Designing a nanobody against a DUF2442 domain-containing protein

A cysteine in a loop, with an aspartate two places away on either side, marks the site that this nanobody is modelled to cover. The target is a bacterial DUF2442 domain-containing protein.

Target sequence: MNPRVKAVTPRDDYKLEITFTNGEVGLFDCSDLLSFGVFKEFQDIDYFKQARVENGTVVWPHEQDICPDTLYEDSQKIASPGHAERGSASDGQKARQRR

Starting nanobody: QLQLVETGGGLVKPGGSLRLSCVVSGFAMSDRAMAWVRQAPGKELEWVSSINVYRGTTYYEDSVKGRFTISTDNAKNTLYLQMSSLKPEDTAVYYCARHRYSFSRDLEGLDHWGQGTQVTVSS

The predicted pose of the binder on its target:
């Protein structure tokens, strides 16, 4: 079972910065949502920025939500502070680091 | 990888009942929203019912309300559609599908589909 949402910060560029219950931070891009269904209302950026956490997912005032599994799987992970799994890199010889 | 497999279709008389099943593999259904969609002969695809599994909320197209019940067994990763009081106009291929983001009546939001199971309601 994937982690749930613990905190959300909507940004002016239609991305959600999400802190998950496992401590990871992800960036979820809502740009593809703007074109269909109930999510068309997000085109009003002031409305989009009313996103909040409810019961482990992200919700909006007119009852839009996004599946928590989608939020976790499709977000680009950008920070994972204070975790023991960091990483593979510490035993790599270097693989050429950047890759 | 991801598979959705429908079963339970068949021939039934008007007023009868059937239960469709959709066994899902490759993801946990408990974190998703799932749908049933149908296509009658010569017609376009029509959304029938959805369940937001992580909230337990169900949605139905108006013509099936009160006759169809969508449900899940998360331990078996299986979606159901219990159909009662069946009518000839319910004759269709029924597909199980997954909503990518959340429930929407738009079929564009469905990212994975099963192969379908035939339901025929005829005297």
């Amino acid at each position: 079972m994937n982690p749930r949402v613990k905190a959300v910060t909507p940004r002016d560029d239609y991305k959600l910065e999400i802190t998950f219950t496992n401590g990871e931070v992800g960036l979820f891009d809502c740009s593809d949502l703007l074109s269909f269904g109930v999510f068309k209302e997000f085109q009003d950026i002031d409305y989009f920025k009313q996103a909040r956490v409810e019961n482990g997912t992200v919700v909006w005032p007119h009852e839009q939500d996004i599946c928590p599994d989608t939020l976790y799987e499709d977000s680009q992970k950008i920070a994972s502070p204070g975790h023991a799994e960091r990483g593979s890199a510490s035993d790599g010889q270097k693989a050429r680091q950047r890759r | 990888q991801l598979q959705l497999v429908e079963t339970g279709g068949g021939l039934v008389k008007p007023g009868g009942s059937l239960r469709l099943s959709c066994v899902v593999s490759g993801f946990a259904m408990s974190d998703r929203a799932m749908a049933w969609v149908r296509q009658a002969p010569g017609k376009e695809l029509e959304w029938v019912s959805s369940i937001n599994v992580y909230r337990g909320t169900t949605y139905y197209e108006d013509s099936v309300k009160g006759r169809f019940t969508i449900s899940t067994d998360n331990a078996k990763n299986t979606l159901y559609l219990q159909m009662s009081s069946l009518k000839p106009e319910d004759t269709a291929v029924y597909y199980c599908a997954r909503h990518r983001y959340s429930f929407s009546r738009d079929l564009e939001g469905l990212d994975h589909w099963g192969q379908g199971t035939q339901v025929t309601v005829s005297s």

All structures and binding outcomes here are a computer model's estimates, plausible but unmeasured. Residues are numbered sequentially along each chain, not by an antibody scheme. Each variant is made from and compared with the template, meaning the best design so far.

Variant 1. Y54I replaces a CDR2 tyrosine that lies against target Thr57, Asp65, Cys67 and Pro68, hydrogen bonding to Asp65 and the Cys67 backbone. Does it reduce the binder's affinity? Prediction: yes, greatly, so the template stays. The variant cannot be placed reliably on the target, perhaps because isoleucine offers neither a broad ring nor a hydroxyl.

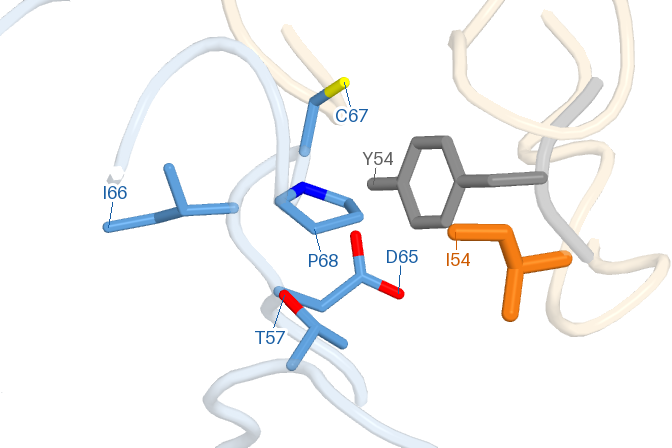
Y54I, with the old side chain in gray, the new one in orange, and target Thr57, Asp65, Cys67 and Pro68 in blue. Here and below, any dashes link polar atoms that lie close in one sampled model; a bond that most other predictions lack is treated as absent in the text.

Variant 2. D31N neutralizes a CDR1 aspartate that forms a salt bridge with target Arg4 but also presses against the like-charged Asp69. Tighter or looser binding? Prediction: tighter, and this becomes the template. Asn31 hydrogen bonds to both residues and rests against target Pro68 and Asp69. Relief of charge repulsion probably outweighs the lost salt bridges, including one from binder Arg32 to target Asp69.

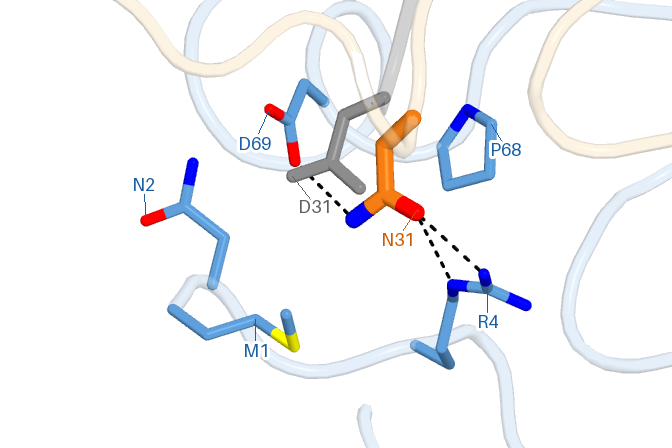
D31N beside target Arg4, Pro68 and Asp69.

Variant 3. Y54Q puts a flexible amide in place of the binder's ring over target Asp65, Cys67 and Pro68. Does this variant hold on more tightly? Prediction: seemingly not; its grip loosens sharply, and it is dropped. No dependable bound arrangement emerges, suggesting that hydrogen-bonding ability alone cannot replace the tyrosine.

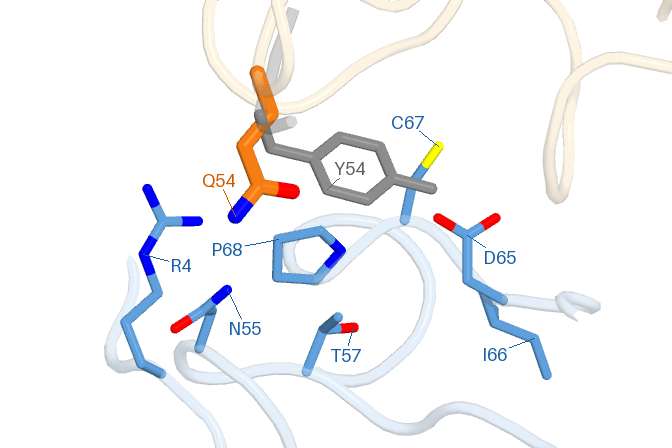
Y54Q near target Thr57, Asp65, Cys67 and Pro68.

Variant 4. R32Y changes a CDR1 arginine that leans on target Asp69, hydrogen bonds to Thr70 and pairs with Glu73. Is this an improvement in binding? Prediction: no, a regression, so arginine stays. The tyrosine touches target Cys67 and Asp69 but makes neither polar link, and binder Asn31 loses contact with target Pro68. This acidic helix likely prefers a positive partner.

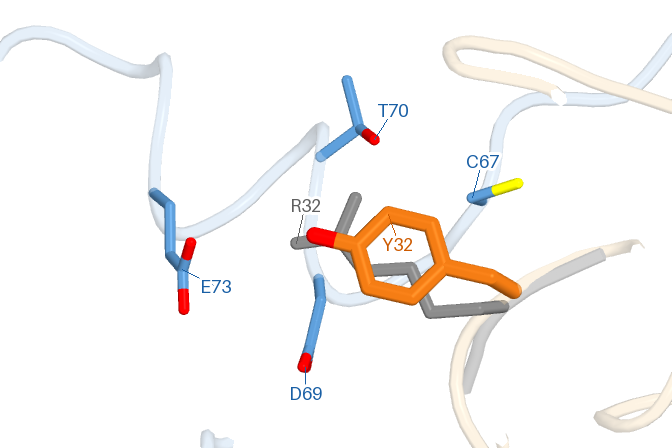
R32Y with target Cys67, Asp69, Thr70 and Glu73.

Variant 5. G109S adds a small side chain to a CDR3 glycine that only grazes target Phe36. Does it reduce affinity? Prediction: no, it leaves it about as is, and the template is unchanged. Serine also just brushes Phe36, so it apparently fits without contributing.

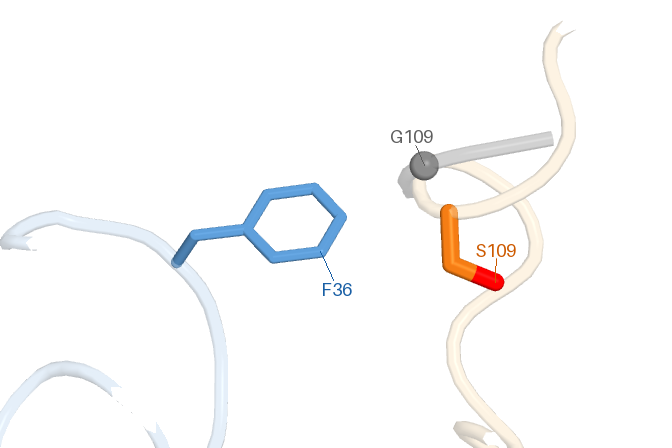
G109S next to target Phe36.

Variant 6. S102G removes the side chain of a CDR3 serine that hydrogen bonds to both the backbone and the side chain of target Asp65. Tighter or looser afterward? Prediction: much tighter, giving a new template. Gly102 only skims target Phe39, Asp65 and Cys67, while binder Ser104 gains a hydrogen bond to the backbone of target Val38. Glycine's small size or backbone freedom may let the loop settle better, which can be worth more than a side chain's own bonds.

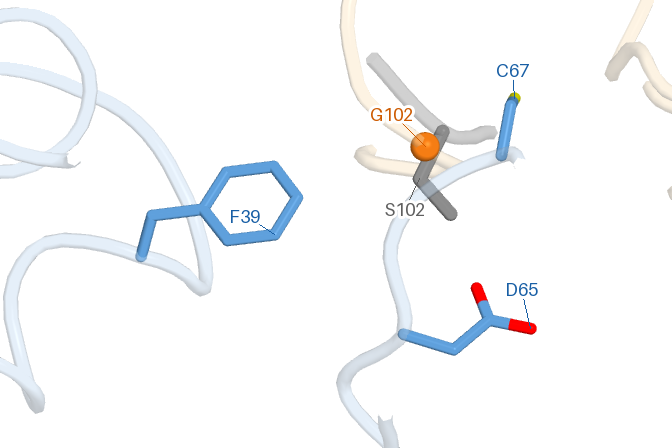
S102G among target Phe39, Asp65 and Cys67.

Variant 7. S30G trims a CDR1 serine that has no lasting contact with the target. Does the variant hold on more tightly? Prediction: seemingly not; its grip stays similar, and serine is retained. Glycine does not engage the target either, and extra flexibility here appears to matter little.

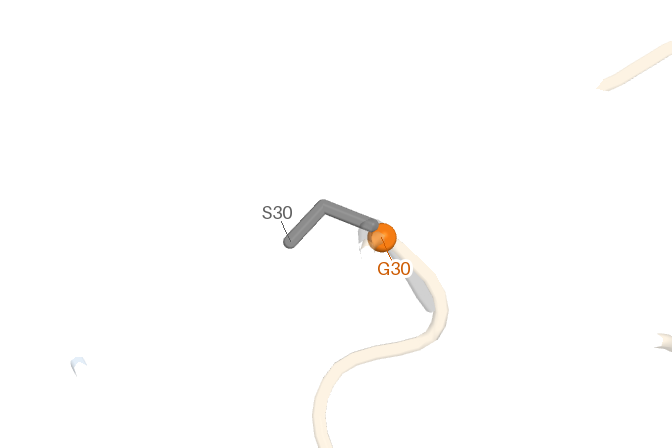
S30G, with no target residue near enough to draw.

Variant 8. Y54I is now made in the template carrying D31N/S102G, where the tyrosine covers target Asp65, Cys67 and Pro68 and hydrogen bonds to the first two. Does it improve binding in this setting? Prediction: no, a large regression, and it is discarded. Ile54 keeps only the Pro68 contact. Binder Arg32 shifts from target Asp69 to Cys67, and binder Ser104 loses its bond to target Val38. Isoleucine seems too short to span the tyrosine's patch.

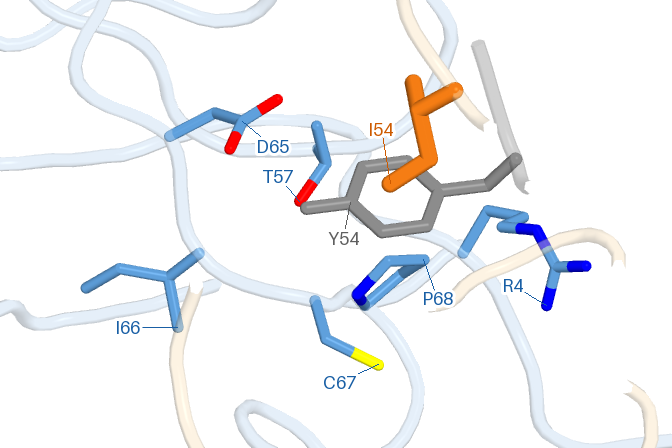
Y54I facing target Arg4, Asp65, Cys67 and Pro68.

Variant 9. Y54L gives the binder a leucine in place of that same tyrosine on target Asp65, Cys67 and Pro68. Does it reduce affinity? Prediction: yes, though less severely than isoleucine, and the template stands. Leu54 likewise reaches only Pro68. Binder Arg32 and Tyr101 pick up target Cys67 and Ile66, respectively, but target Asp69 loses its contact with Arg32 and a hydrogen bond from binder Asn31. These contacts do not clearly explain the milder loss.

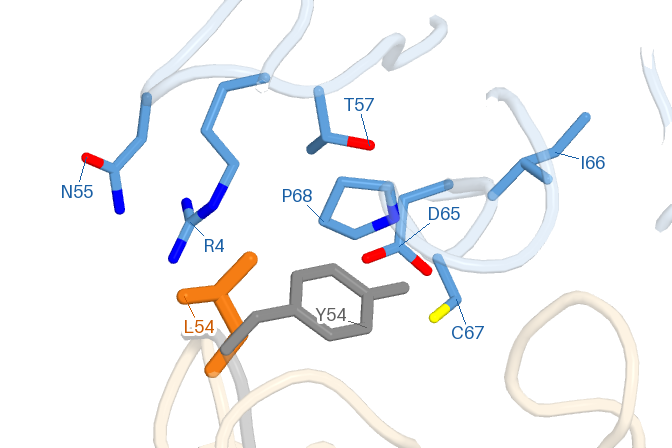
Y54L alongside target Asp65, Ile66, Cys67 and Pro68.

Variant 10. G109I places a bulky hydrophobic group where the binder's glycine hardly meets target Phe36. Tighter or looser binding? Prediction: looser, so glycine stays. Ile109 nestles against target Phe36 and Phe39, but the bond from binder Ser104 to target Val38 disappears. Since serine is tolerated in an earlier template, the likely trouble is bulk displacing the loop.

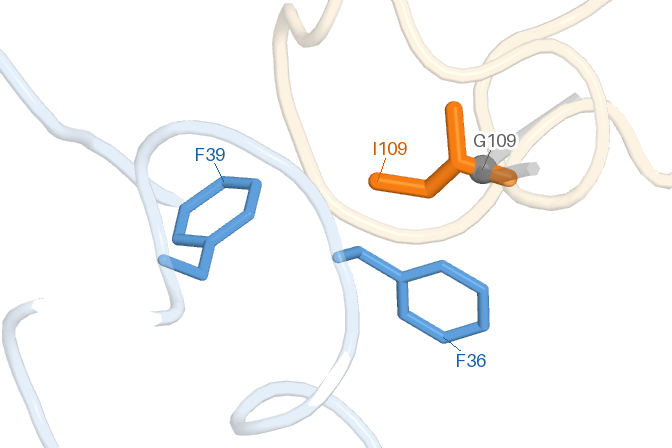
G109I with target Phe36 and Phe39.

Variant 11. N52K swaps a CDR2 asparagine, hydrogen bonded to target Asp65, for a longer, positive lysine. Does this variant hold on more tightly? Prediction: seemingly yes, and it becomes the template. Lys52 lies along Asp65, forms a salt bridge with it and hydrogen bonds to the backbone of target Glu63. Charge and reach probably suit this acidic loop, although binder Tyr101 loses contact with target Thr70.

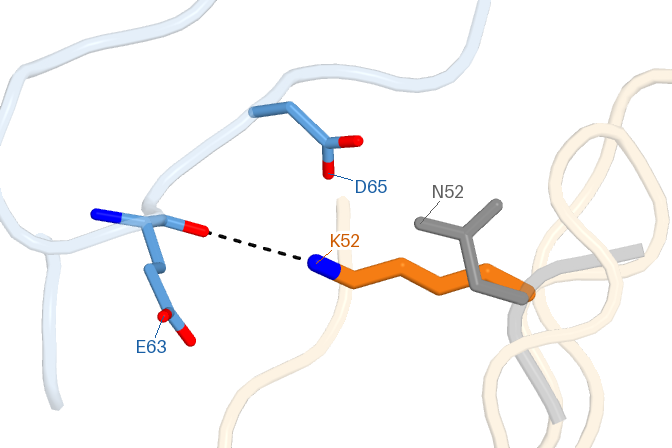
N52K beside target Glu63 and Asp65.

Variant 12. Y54G deletes the binder side chain that hydrogen bonds to target Asp65 and covers Cys67 and Pro68. Does this represent an improvement in binding? Prediction: no, a severe regression, and tyrosine is kept. Gly54 makes no persistent contact. Binder Asn31, Arg32 and Arg55 also lose links to target Arg4, Asp69 and Glu54, respectively, though binder Asp106 now touches target Phe36. The ring may help hold its neighbors in position.

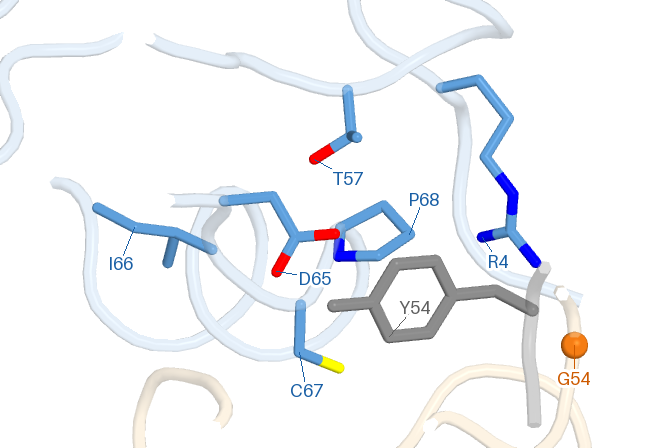
Y54G near target Arg4, Asp65, Cys67 and Pro68.

Variant 13. N31Y enlarges the binder asparagine that hydrogen bonds to target Arg4 and Asp69 and touches Pro68. Does it reduce affinity? Prediction: yes, so asparagine remains. Tyr31 lies against all three and preserves a backbone-to-backbone bond with Asp69, but the side-chain hydrogen bonds vanish. A compact, neutral amide seems better suited to bridging these opposite charges.

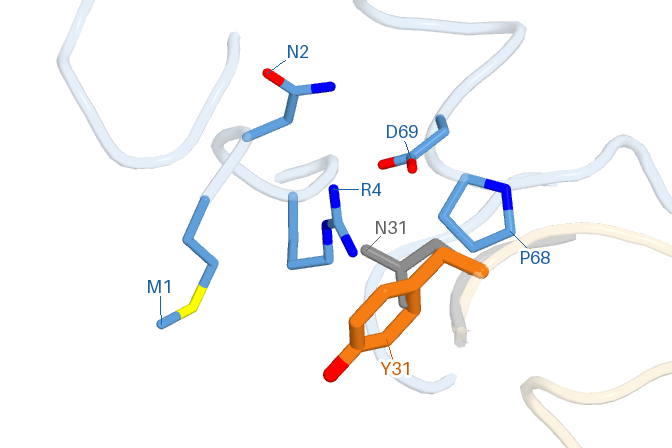
N31Y among target Arg4, Pro68 and Asp69.

Variant 14. A33Y puts a ring on a CDR1 alanine that only lightly meets target Cys67. Tighter or looser? Prediction: far looser, and the template is unchanged. Tyr33 contacts the target from Asp65 through Pro68 and hydrogen bonds to Asp65. Meanwhile binder Tyr54 loses its own Asp65 bond and touches target Arg4, while binder Asn31 and Lys52 lose their links to target Pro68 and Glu63. The added ring probably crowds an already occupied patch.

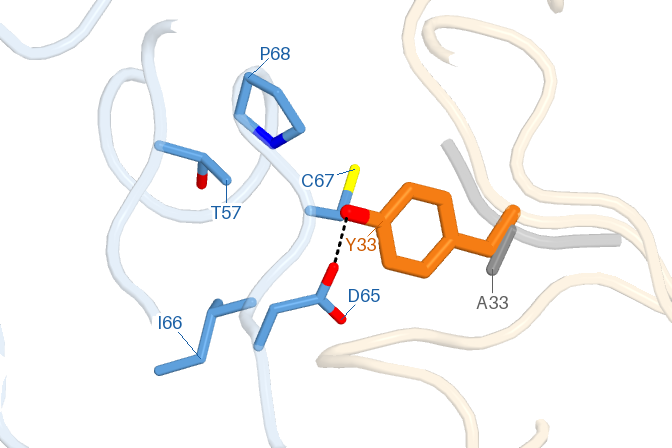
A33Y with target Thr57, Asp65, Ile66, Cys67 and Pro68.

Variant 15. G102S returns serine to the binder, now carrying Lys52, where glycine skims target Phe39, Asp65 and Cys67. Does the variant hold on more tightly? Prediction: seemingly not; its grip loosens, and glycine stays. Serine regains its Asp65 bonds, and binder Tyr101 again touches target Thr70. However, binder Lys52 and Ser104 lose their bonds to the target backbone at Glu63 and Val38, supporting the idea that glycine helps the surrounding residues seat.

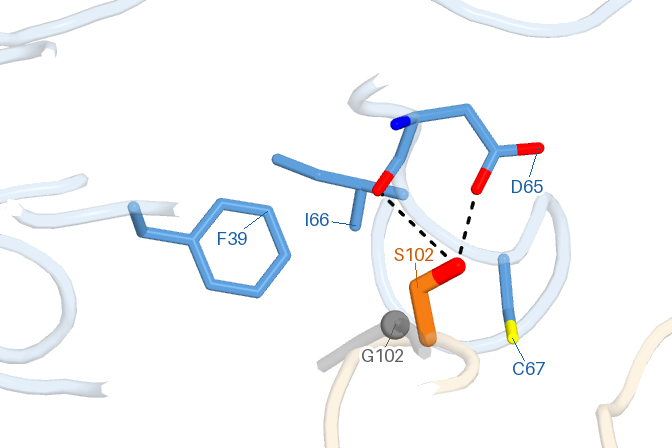
G102S near target Phe39, Asp65, Ile66 and Cys67.

Variant 16. Y54E introduces a negative charge where the binder's tyrosine meets target Asp65, Cys67 and Pro68. Is binding improved? Prediction: no, it is much worse, and the variant is set aside. The glutamate forms a salt bridge with target Arg4 but retains none of the tyrosine's contacts. Losing the ring is again the likely cost, possibly compounded by repulsion from Asp65.

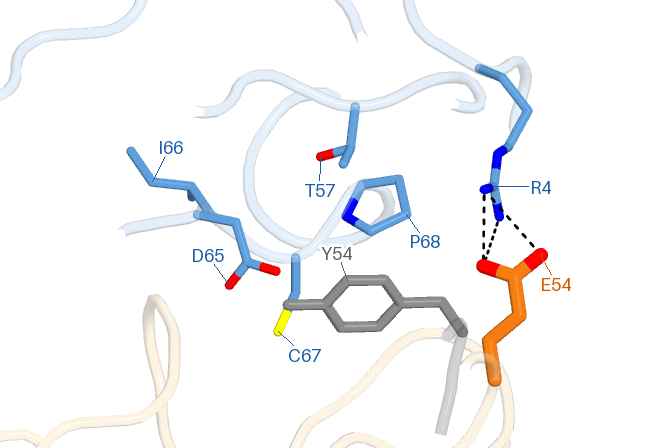
Y54E beside target Arg4, Asp65, Cys67 and Pro68.

Variant 17. R55N shortens and neutralizes a CDR2 arginine that forms a salt bridge with target Glu54. Does it reduce affinity? Prediction: no, it leaves it roughly as is, and the template keeps arginine. The asparagine merely brushes target Asp65, and binder Lys52 loses its bond to target Glu63. Neither that bond nor the salt bridge appears essential.

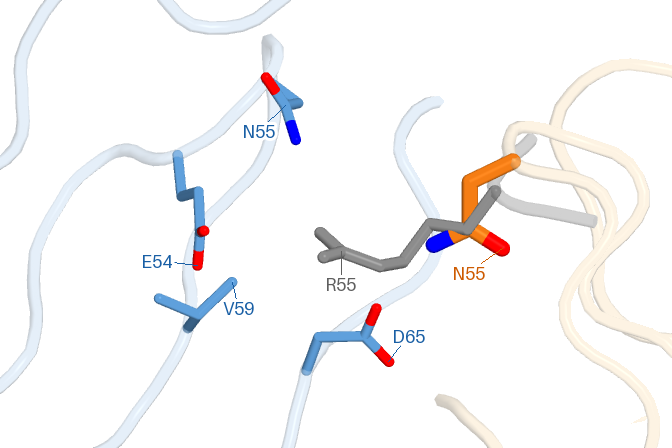
R55N with target Glu54, Asn55, Val59 and Asp65.

Variant 18. Y101F removes the hydroxyl from a CDR3 tyrosine tucked against target Phe28, Asp32, Leu33 and Phe36, its backbone bonded to that of Cys67. Tighter or looser binding? Prediction: neither, really, so the template stands. Phenylalanine preserves these contacts, suggesting that the hydroxyl is dispensable. Binder Arg100 switches its salt bridge from target Asp74 to Asp32, and binder Lys52 releases target Glu63, with no evident net cost.

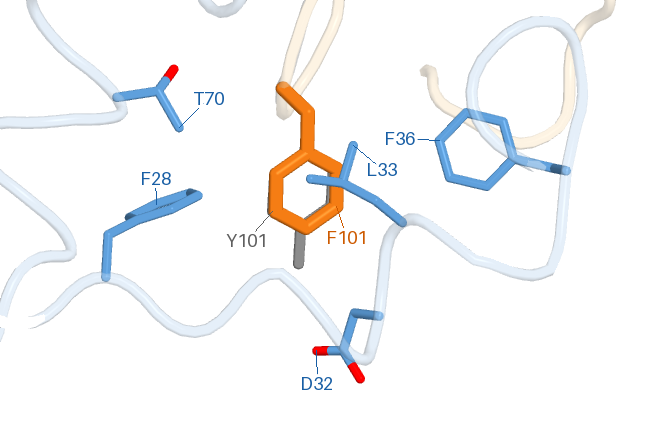
Y101F among target Phe28, Asp32, Leu33, Phe36 and Thr70.

The best design in the series is D31N/N52K/S102G, predicted to bind far better than the start and modelled with a confident interface.

Final nanobody: QLQLVETGGGLVKPGGSLRLSCVVSGFAMSNRAMAWVRQAPGKELEWVSSIKVYRGTTYYEDSVKGRFTISTDNAKNTLYLQMSSLKPEDTAVYYCARHRYGFSRDLEGLDHWGQGTQVTVSS

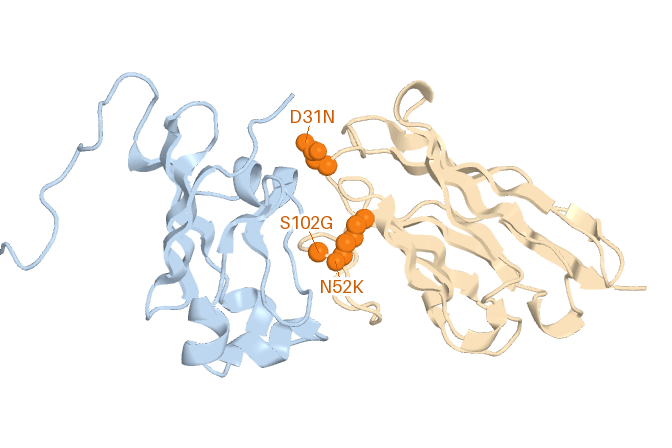
The whole final complex, with the target in pale blue, the binder in pale orange and the side chains that differ from the start as orange spheres.

What does this target want from a binder? The predictions favor a close fit along its stretch from Asp65 to Glu73. Binder position 54 calls for tyrosine, whose ring covers target Cys67 and Pro68 while it bonds to Asp65; every replacement tried fares worse. Positive side chains are favored at binder positions 52 and 32, facing target Asp65 and Glu73. At binder position 31, between target Arg4 and Asp69, neutral asparagine is preferred to either an acid or a ring.

In CDR3, the predictions favor glycine at position 102 and accept either tyrosine or phenylalanine at 101, against the target's hydrophobic patch around Phe28, Leu33 and Phe36. Binder positions 30 and 55 tolerate the substitutions tried, and 109 tolerates serine. Bulk at binder positions 33 and 109 is best avoided: in both cases the larger side chain gains contacts of its own while others lose theirs, and predicted binding weakens.